Biochemist: The target is pyrimidine/purine nucleoside phosphorylase from Aliivibrio salmonicida.

Target sequence: MLTVNSYFDESVKSIGFEQNKNAISVGVMLPGSYTFGTNAAEKMTVVTGSLTIKRSSDADWVTFSSGEFFSVEGSSSFDVNVEIETAYLCEYL

Starting minibinder: GRMSAEELIRRAVRQVLRENAALAERLNALSLARIRDDGQEIFDREVKRQLPGISRERRRALVQTFFRELGAALARLEAQQ

Folding the sequences together gives this model.
Amino acid sequence: MLTVNSYFDESVKSIGFEQNKNAISVGVMLPGSYTFGTNAAEKMTVVTGSLTIKRSSDADWVTFSSGEFFSVEGSSSFDVNVEIETAYLCEYL
Amino acid sequence: GRMSAEELIRRAVRQVLRENAALAERLNALSLARIRDDGQEIFDREVKRQLPGISRERRRALVQTFFRELGAALARLEAQQ
């Protein structure tokens, strides 16, 4: 089953699905500033574009570009700055 | 005064659980992801309404606390199944 999600006044949209019992979403973020929370831990991969993020444990902002990935702990949060339209893959761990 | 951050978080957690009661009966990776998505929307809306003008750092801390509380509530429900 596909689920369609929209956040932050239509600035972030994703499609969620299950693959081999794993929850996955693929989405796009428009330029902007966002704050996301987590239930499960997540692995985020930048497909195209870049995400500049700051997790609760980060001392400074870190930028991830196409093909790079980062992880976020469960029951946590992270800030995201997006300078250009960016596509991402989110895997719930 | 105004609603405290703690009261806001407790109310939002209860609202998420009420609105997702059916999903919470069968917690798995997909249902948890759906509950997280609904929680994100509900809490973002409540913070905008109740705490306009808070700093980004405080907003991130509140979001983290909210998801810790939601996660704990979901874990308790899972243990009862």

Structural biologist: Every structure and binding outcome we discuss is a computational prediction, not a measurement.

Biochemist: Do Asp44 to Ser, Gln64 to Ala and Phe67 to Gln make a better binder?

Structural biologist: No, a far poorer one is predicted. Originally, Asp44 rests against target Phe8, Gln64 hydrogen-bonds to target Ser56, and Phe67 covers target Gly37 through Asn39. The mutant cannot be placed reliably, so no single loss can be blamed. The starting design remains the parent, the best so far, on which each step builds.

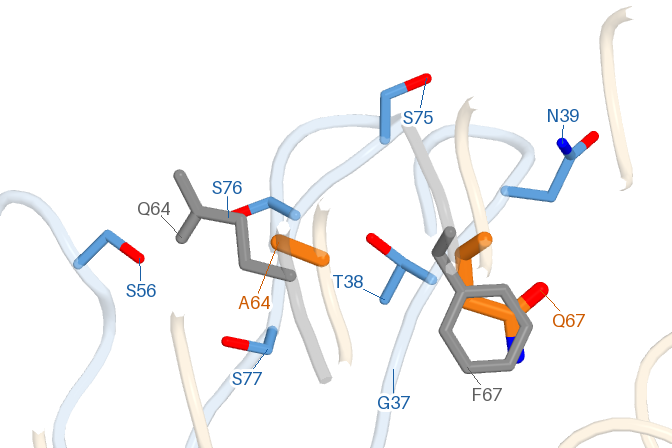
Phe67 to Gln and Gln64 to Ala, old side chains gray and new orange, with target residues including Gly37, Asn39 and Ser56 in blue. Here and below, any dashes link polar atoms that lie close in one sampled model; some don't hold up in repeat predictions, and the text doesn't count them.

Biochemist: Does Arg56 to Tyr leave binding intact?

Structural biologist: No, it impairs predicted binding. From helix 3, arginine forms a salt bridge with target Asp79 and hydrogen-bonds to target Asn81 and the backbone of Tyr34 and Val80. Tyrosine manages a hydrogen bond to Asp79 and contact with target Ser33, apparently an incomplete replacement.

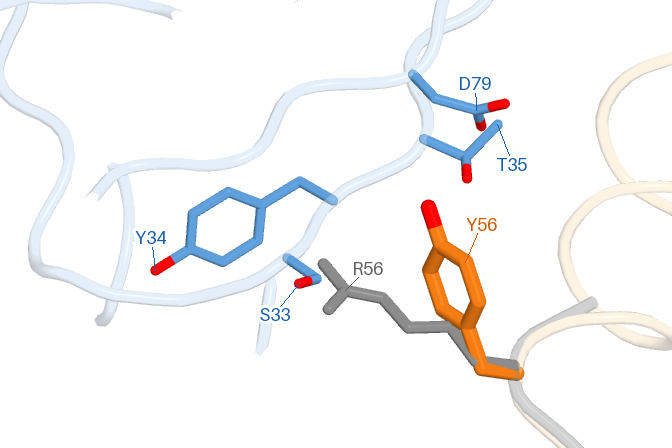
Arg56 to Tyr, with target Ser33, Tyr34 and Asp79.

Biochemist: Up, down or flat for Arg56 to Tyr with Arg59 to Leu and Phe67 to Tyr?

Structural biologist: Down, as modelled. Leu59 still meets target Thr35, and Tyr67 covers the same stretch as phenylalanine. However, Arg56's network is again missing, and binder Asp37 loses its hydrogen bonds to target Asn5 and Tyr7. Those polar losses may contribute.

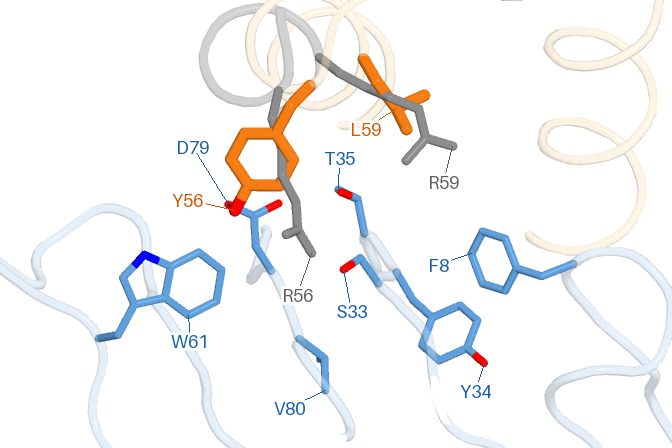
Arg56 to Tyr and Arg59 to Leu, with target Thr35, Trp61 and Asp79.

Biochemist: Does the version with Leu30 to Gln and Arg68 to Ala beat the parent?

Structural biologist: No, they are predicted to be on par, so the parent stays. Position 30 trades hydrophobic contact with target Phe17 for contact with Glu18 and a hydrogen bond to the target's Met1 backbone. Position 68 lets go of target Ser75.

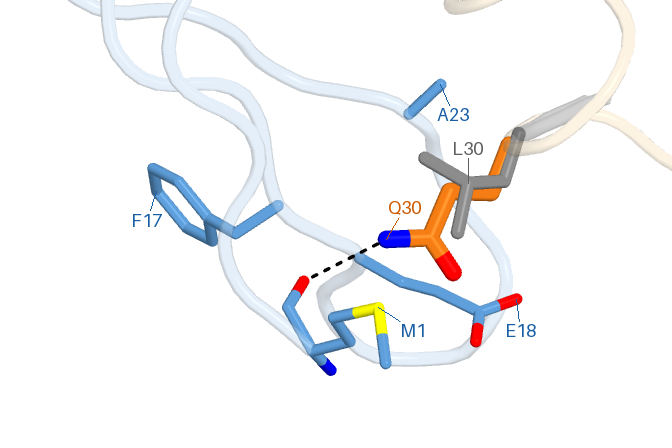
Leu30 to Gln, with target Met1, Phe17 and Glu18.

Biochemist: Does binding survive Lys48 to Arg and Arg59 to Lys?

Structural biologist: Yes, and it is predicted to improve, so both mutations carry forward. Each preserves a positive charge. Lys59 keeps the contact with target Thr35, while Arg48 only grazes target Asp9, where lysine made a salt bridge. Binder Arg36 gains a hydrogen bond to target Asn39, but the contacts offer no clear explanation.

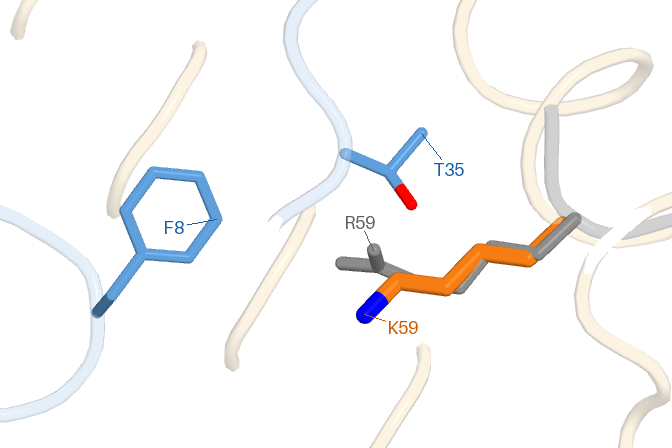
Arg59 to Lys, with target Phe8 and Thr35.

Biochemist: Which way does binding go with Leu30 to Ile and Lys59 to Gln?

Structural biologist: It stays flat in the prediction, and neither is kept. The binder shifts, taking position 30 from target Met1, Thr3 and Phe17 to Glu18, Lys21 and Ala23. Gln59 leaves target Thr35, while binder Leu32 picks up target Asn39 and Ala40, perhaps compensating.

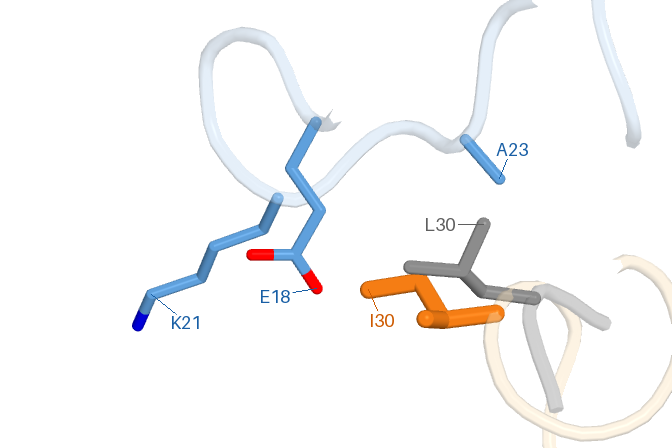
Leu30 to Ile, with target Glu18, Lys21 and Ala23.

Biochemist: Is the binder better with Asn28 to Asp, Ala29 to Pro and Glu41 to Arg?

Structural biologist: Yes, it is computed to be better and becomes the parent. Before and after, position 28 has no stable contact, 29 skims target Lys21 and Ala23, and 41 skims target Ser6 and Tyr7. Aspartate and proline may stabilize the start of helix 2, and binder Arg36 gains hydrogen bonds to target Tyr7 and the Gly37 backbone. The credit cannot be divided.

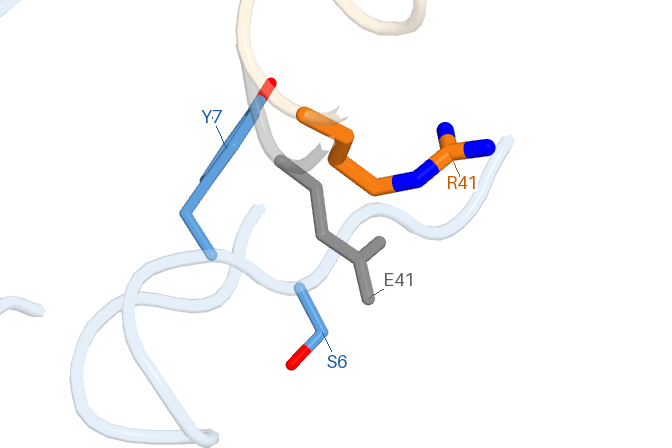
Glu41 to Arg, with target Ser6 and Tyr7.

Biochemist: Does Gln64 to Ala alone preserve binding?

Structural biologist: Yes, predicted binding is essentially untouched, and the parent stays. Alanine loses the hydrogen bond to target Ser56 but still touches Ser76, suggesting that bond is dispensable here.

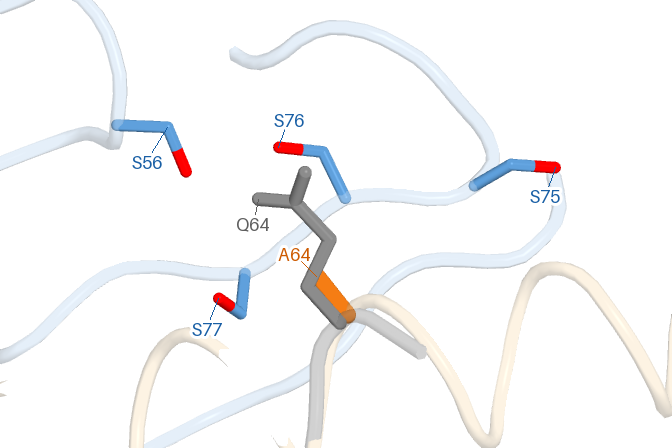
Gln64 to Ala, with target Ser56 and Ser76.

Biochemist: Up, down or flat for Gln40 to His and Arg48 to Lys?

Structural biologist: Flat, by prediction, so neither is adopted. Like glutamine, histidine lies against target Tyr7 and Phe36 and hydrogen-bonds to the Gly37 backbone. It loses the bond to target Thr35 but reaches Phe8. Either basic residue at 48 pairs with target Asp9 here.

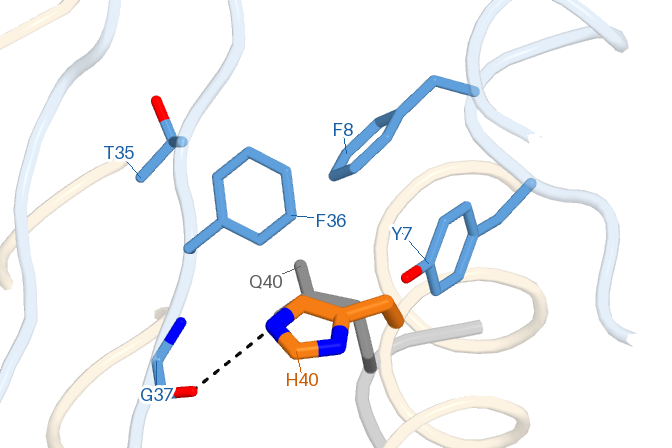
Gln40 to His, with target Tyr7, Phe8, Phe36 and Gly37.

Biochemist: Do Leu32 to Lys, Arg56 to Pro and Gln64 to Ala improve on the parent?

Structural biologist: No, they are modelled as on par, and the parent stands. Position 32 loses a faint contact with target Asn39, Ala64 cannot hydrogen-bond to target Ser56, and proline gives up Arg56's network, scarcely reaching target Asp79. The contacts don't explain why this costs so little.

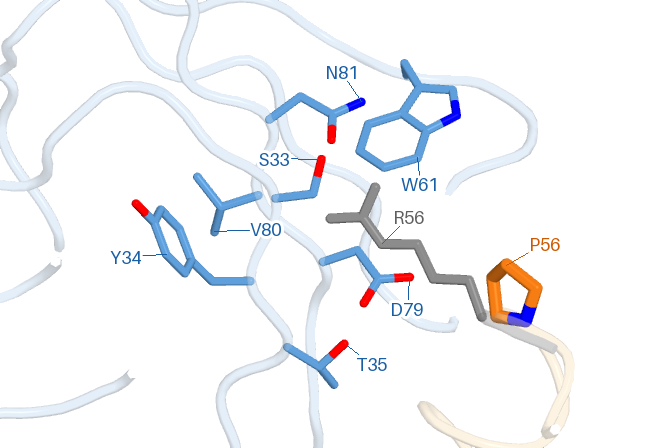
Arg56 to Pro, with target Tyr34, Asp79 and Asn81.

Biochemist: Do Asp37 to Trp and Asp44 to Leu leave binding intact?

Structural biologist: No, they severely impair predicted binding. Tryptophan spreads over target Asn5, Tyr7, Ser14 and Phe36 without aspartate's hydrogen bonds to the first two, while Leu44 stays against target Phe8. The binder shifts, and its Gln40 loses contact with Phe36. Bulk at a polar site may be responsible, though this step isolates neither mutation.

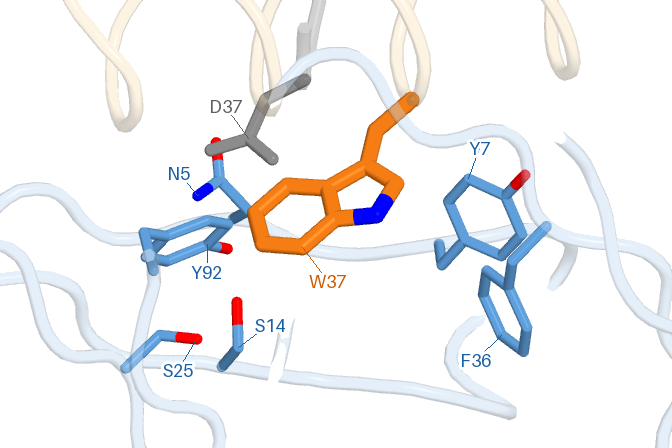
Asp37 to Trp, with target Asn5, Tyr7, Ser14 and Phe36.

Biochemist: How does Ala33 to Val move binding?

Structural biologist: Up, in the prediction, and valine is kept. Both residues sit on helix 2 against target Tyr92. Valine's two extra methyl groups probably fill the space beside that aromatic ring more snugly, improving an existing contact.

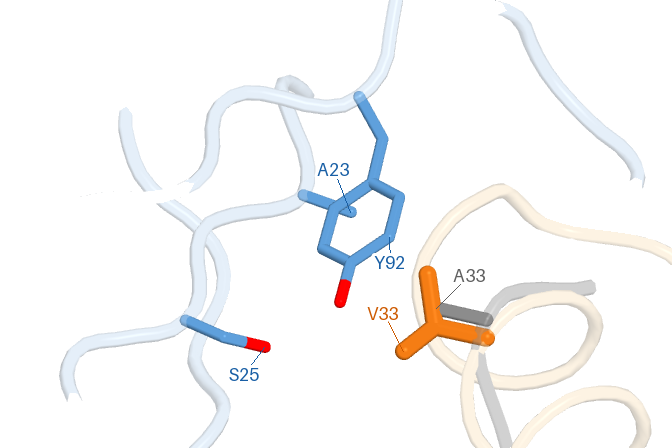
Ala33 to Val, with target Ala23, Ser25 and Tyr92.

Biochemist: Do Gln40 to Ile and Arg56 to Leu give a better binder?

Structural biologist: No, a comparable one is predicted, and neither is kept. Both lose their polar bonds but retain packing, Ile40 against target Tyr7 and Phe36, now with Phe8, and Leu56 against target Trp61 and Asp79. A new salt bridge from binder Glu57 to target Lys54 may help compensate.

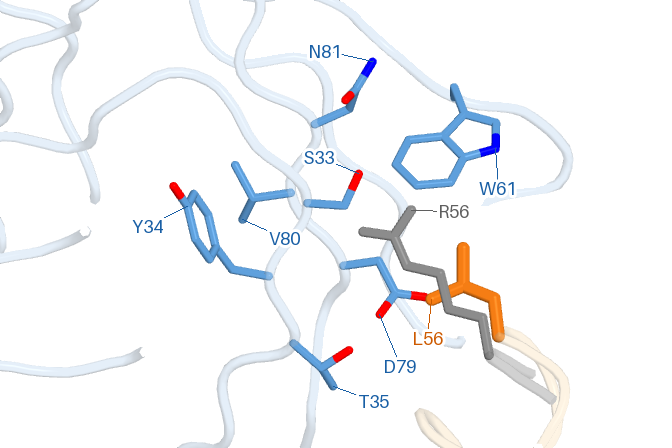
Arg56 to Leu, with target Trp61 and Asp79.

Biochemist: Does binding withstand Asp44 to Val, Arg60 to Ser and Leu70 to Ala?

Structural biologist: No, it is expected to weaken. Arg60 lies across target Thr35, Ser77 and Phe78 and forms a salt bridge with Asp79, whereas little serine offers only a hydrogen bond to Asp79. Val44 leaves target Phe8 and Ala70 loses a marginal contact with target Asn39, so the cause may be shared.

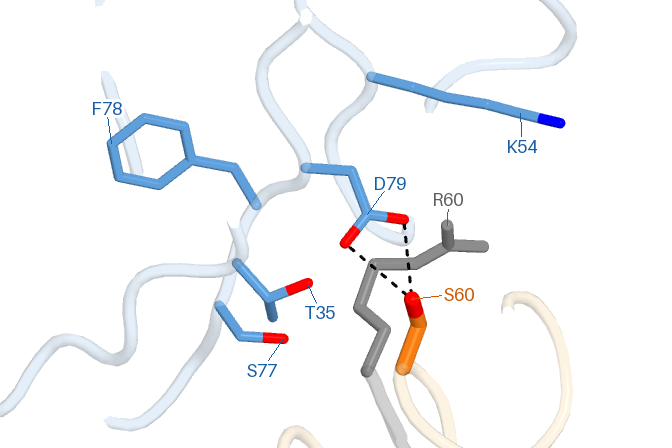
Arg60 to Ser, with target Thr35, Ser77, Phe78 and Asp79.

Biochemist: Up, down or flat for Leu32 to Lys with Arg68 to Ala?

Structural biologist: Up, as computed, and both join the parent. Neither residue at 32 holds a lasting contact, and Ala68 merely brushes target Ser75, where arginine rested. Binder Asp28 no longer sits near the similarly charged target Glu18, which might help, but the direct contacts don't explain the gain.

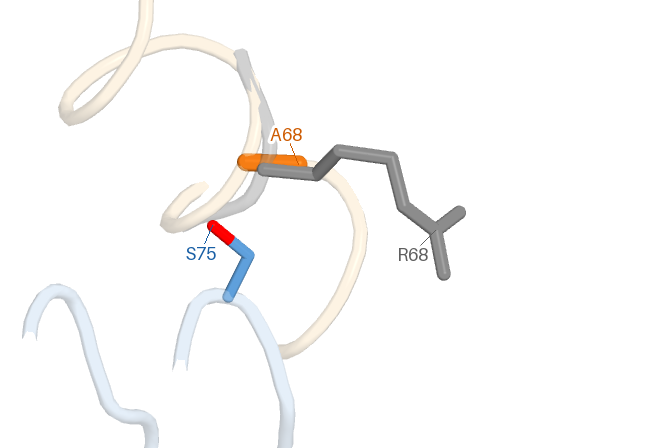
Arg68 to Ala, with target Ser75.

Biochemist: Is the version with Gln40 to Val and Gln64 to Asn better?

Structural biologist: No, it is predicted to be poorer. Valine touches target Tyr7 and Phe8 but loses Phe36 and glutamine's bonds to the target backbone. Asn64 adds hydrogen bonds among the target's serines. Isoleucine at 40 also lacked the backbone bonds yet reached Phe36, so lost packing may matter, although both came with other mutations.

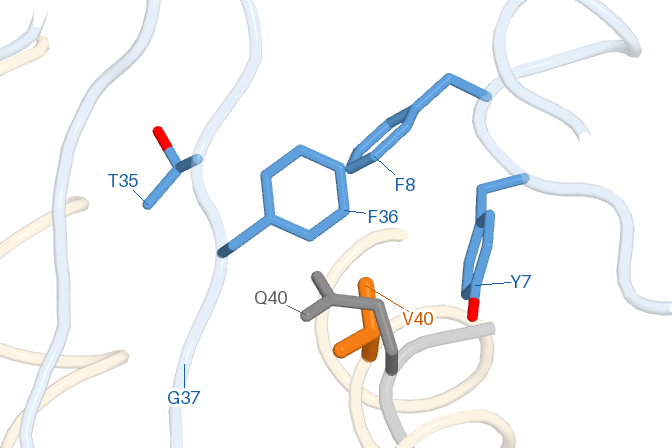
Gln40 to Val, with target Tyr7, Phe8 and Phe36.

Biochemist: Do Arg60 to Ala and Gln64 to Tyr preserve binding?

Structural biologist: No, modelled binding falls sharply. Alanine loses the salt bridge to target Asp79 and hardly reaches the strands arginine covered. Tyr64 leans on target Ser56 and Ser76 without glutamine's hydrogen bonds. Since position 64 tolerated alanine, I suspect the loss of Arg60, though tyrosine's bulk could contribute.

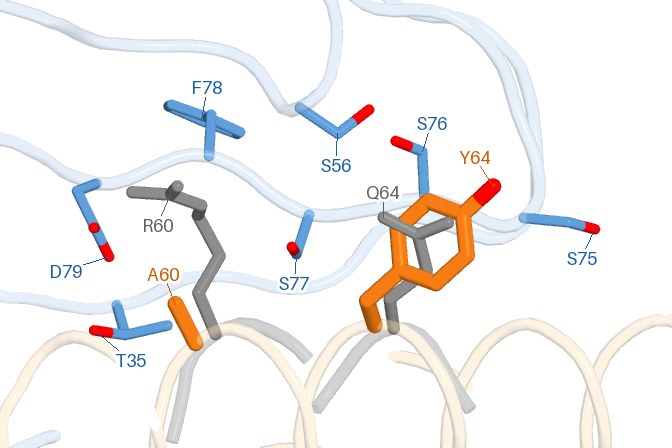
Arg60 to Ala and Gln64 to Tyr, with target Ser56, Ser76, Ser77 and Asp79.

Biochemist: Which way does Arg60 to Tyr alone take binding?

Structural biologist: Down, by prediction. Tyrosine still covers target Ser77, Phe78 and Asp79 and hydrogen-bonds to target Ser56 and Ser77, but loses the salt bridge and the contact with target Thr35. Size and hydrogen bonding apparently cannot replace arginine's charge and flexible reach.

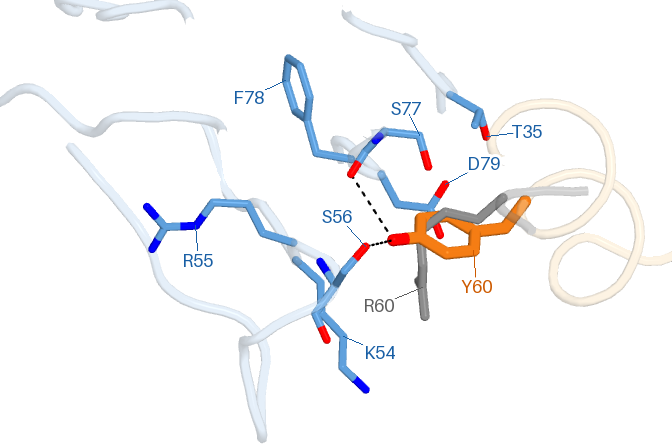
Arg60 to Tyr, with target Ser56, Ser77, Phe78 and Asp79.

Biochemist: Does Arg56 to Pro alone make a better binder?

Structural biologist: No, a poorer one is predicted. Proline only grazes target Asp79, giving up the salt bridge, the hydrogen bonds and the packing against target Ser33 and Trp61. Those losses plausibly matter here, but the same mutation was tolerated in combination on an earlier parent, so its cost seems to depend on context.

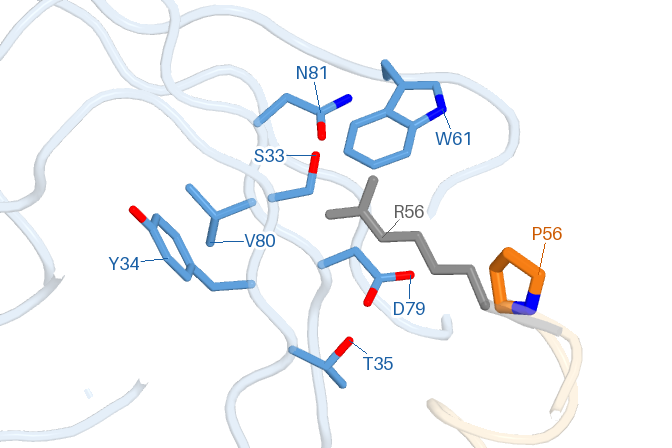
Arg56 to Pro, with target Ser33, Trp61, Asp79 and Asn81.

Biochemist: Which design is best overall?

Structural biologist: The current parent, predicted to bind far better than the start, with a confidently modelled interface. It carries Asn28 to Asp, Ala29 to Pro, Leu32 to Lys, Ala33 to Val, Glu41 to Arg, Lys48 to Arg, Arg59 to Lys and Arg68 to Ala.

Its sequence: GRMSAEELIRRAVRQVLRENAALAERLDPLSKVRIRDDGQRIFDREVRRQLPGISRERKRALVQTFFAELGAALARLEAQQ

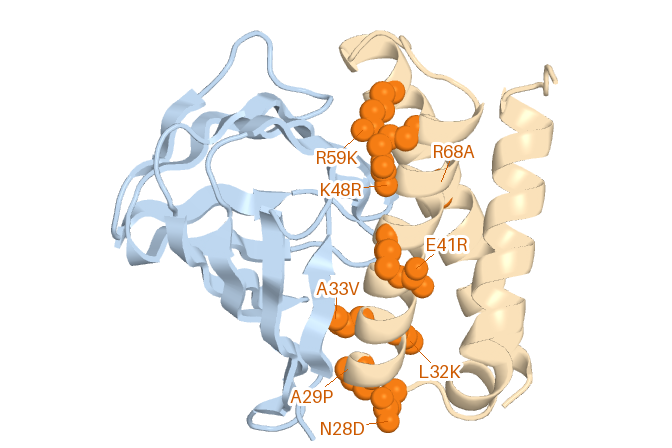
The final complex, target pale blue and binder pale orange, with side chains that differ from the start as orange spheres.

Biochemist: What does this target want from a binder?

Structural biologist: The predictions favor two arginines on helix 3 around target Asp79. Arg60 is the clearest preference, since every variant replacing it fares worse. Arg56 beats both single replacements, though some combinations tolerate its loss. Nearby, binder Val63 and Phe67 supply hydrophobic packing, and position 64 can spare its hydrogen bonding.

On helix 2, they favor valine at 33 against target Tyr92, the only gain traced to one mutation. More tentatively, they favor a small hydrogen-bonding residue at 37 facing target Asn5 and Tyr7, a side chain at 40 that reaches target Phe36, and a positive charge at 48 near target Asp9. The other gains come from grouped conservative or peripheral mutations.

They argue against shortening or neutralizing Arg60 and, from combined mutations only, against bulk at 37, valine at 40 or replacing Asp44.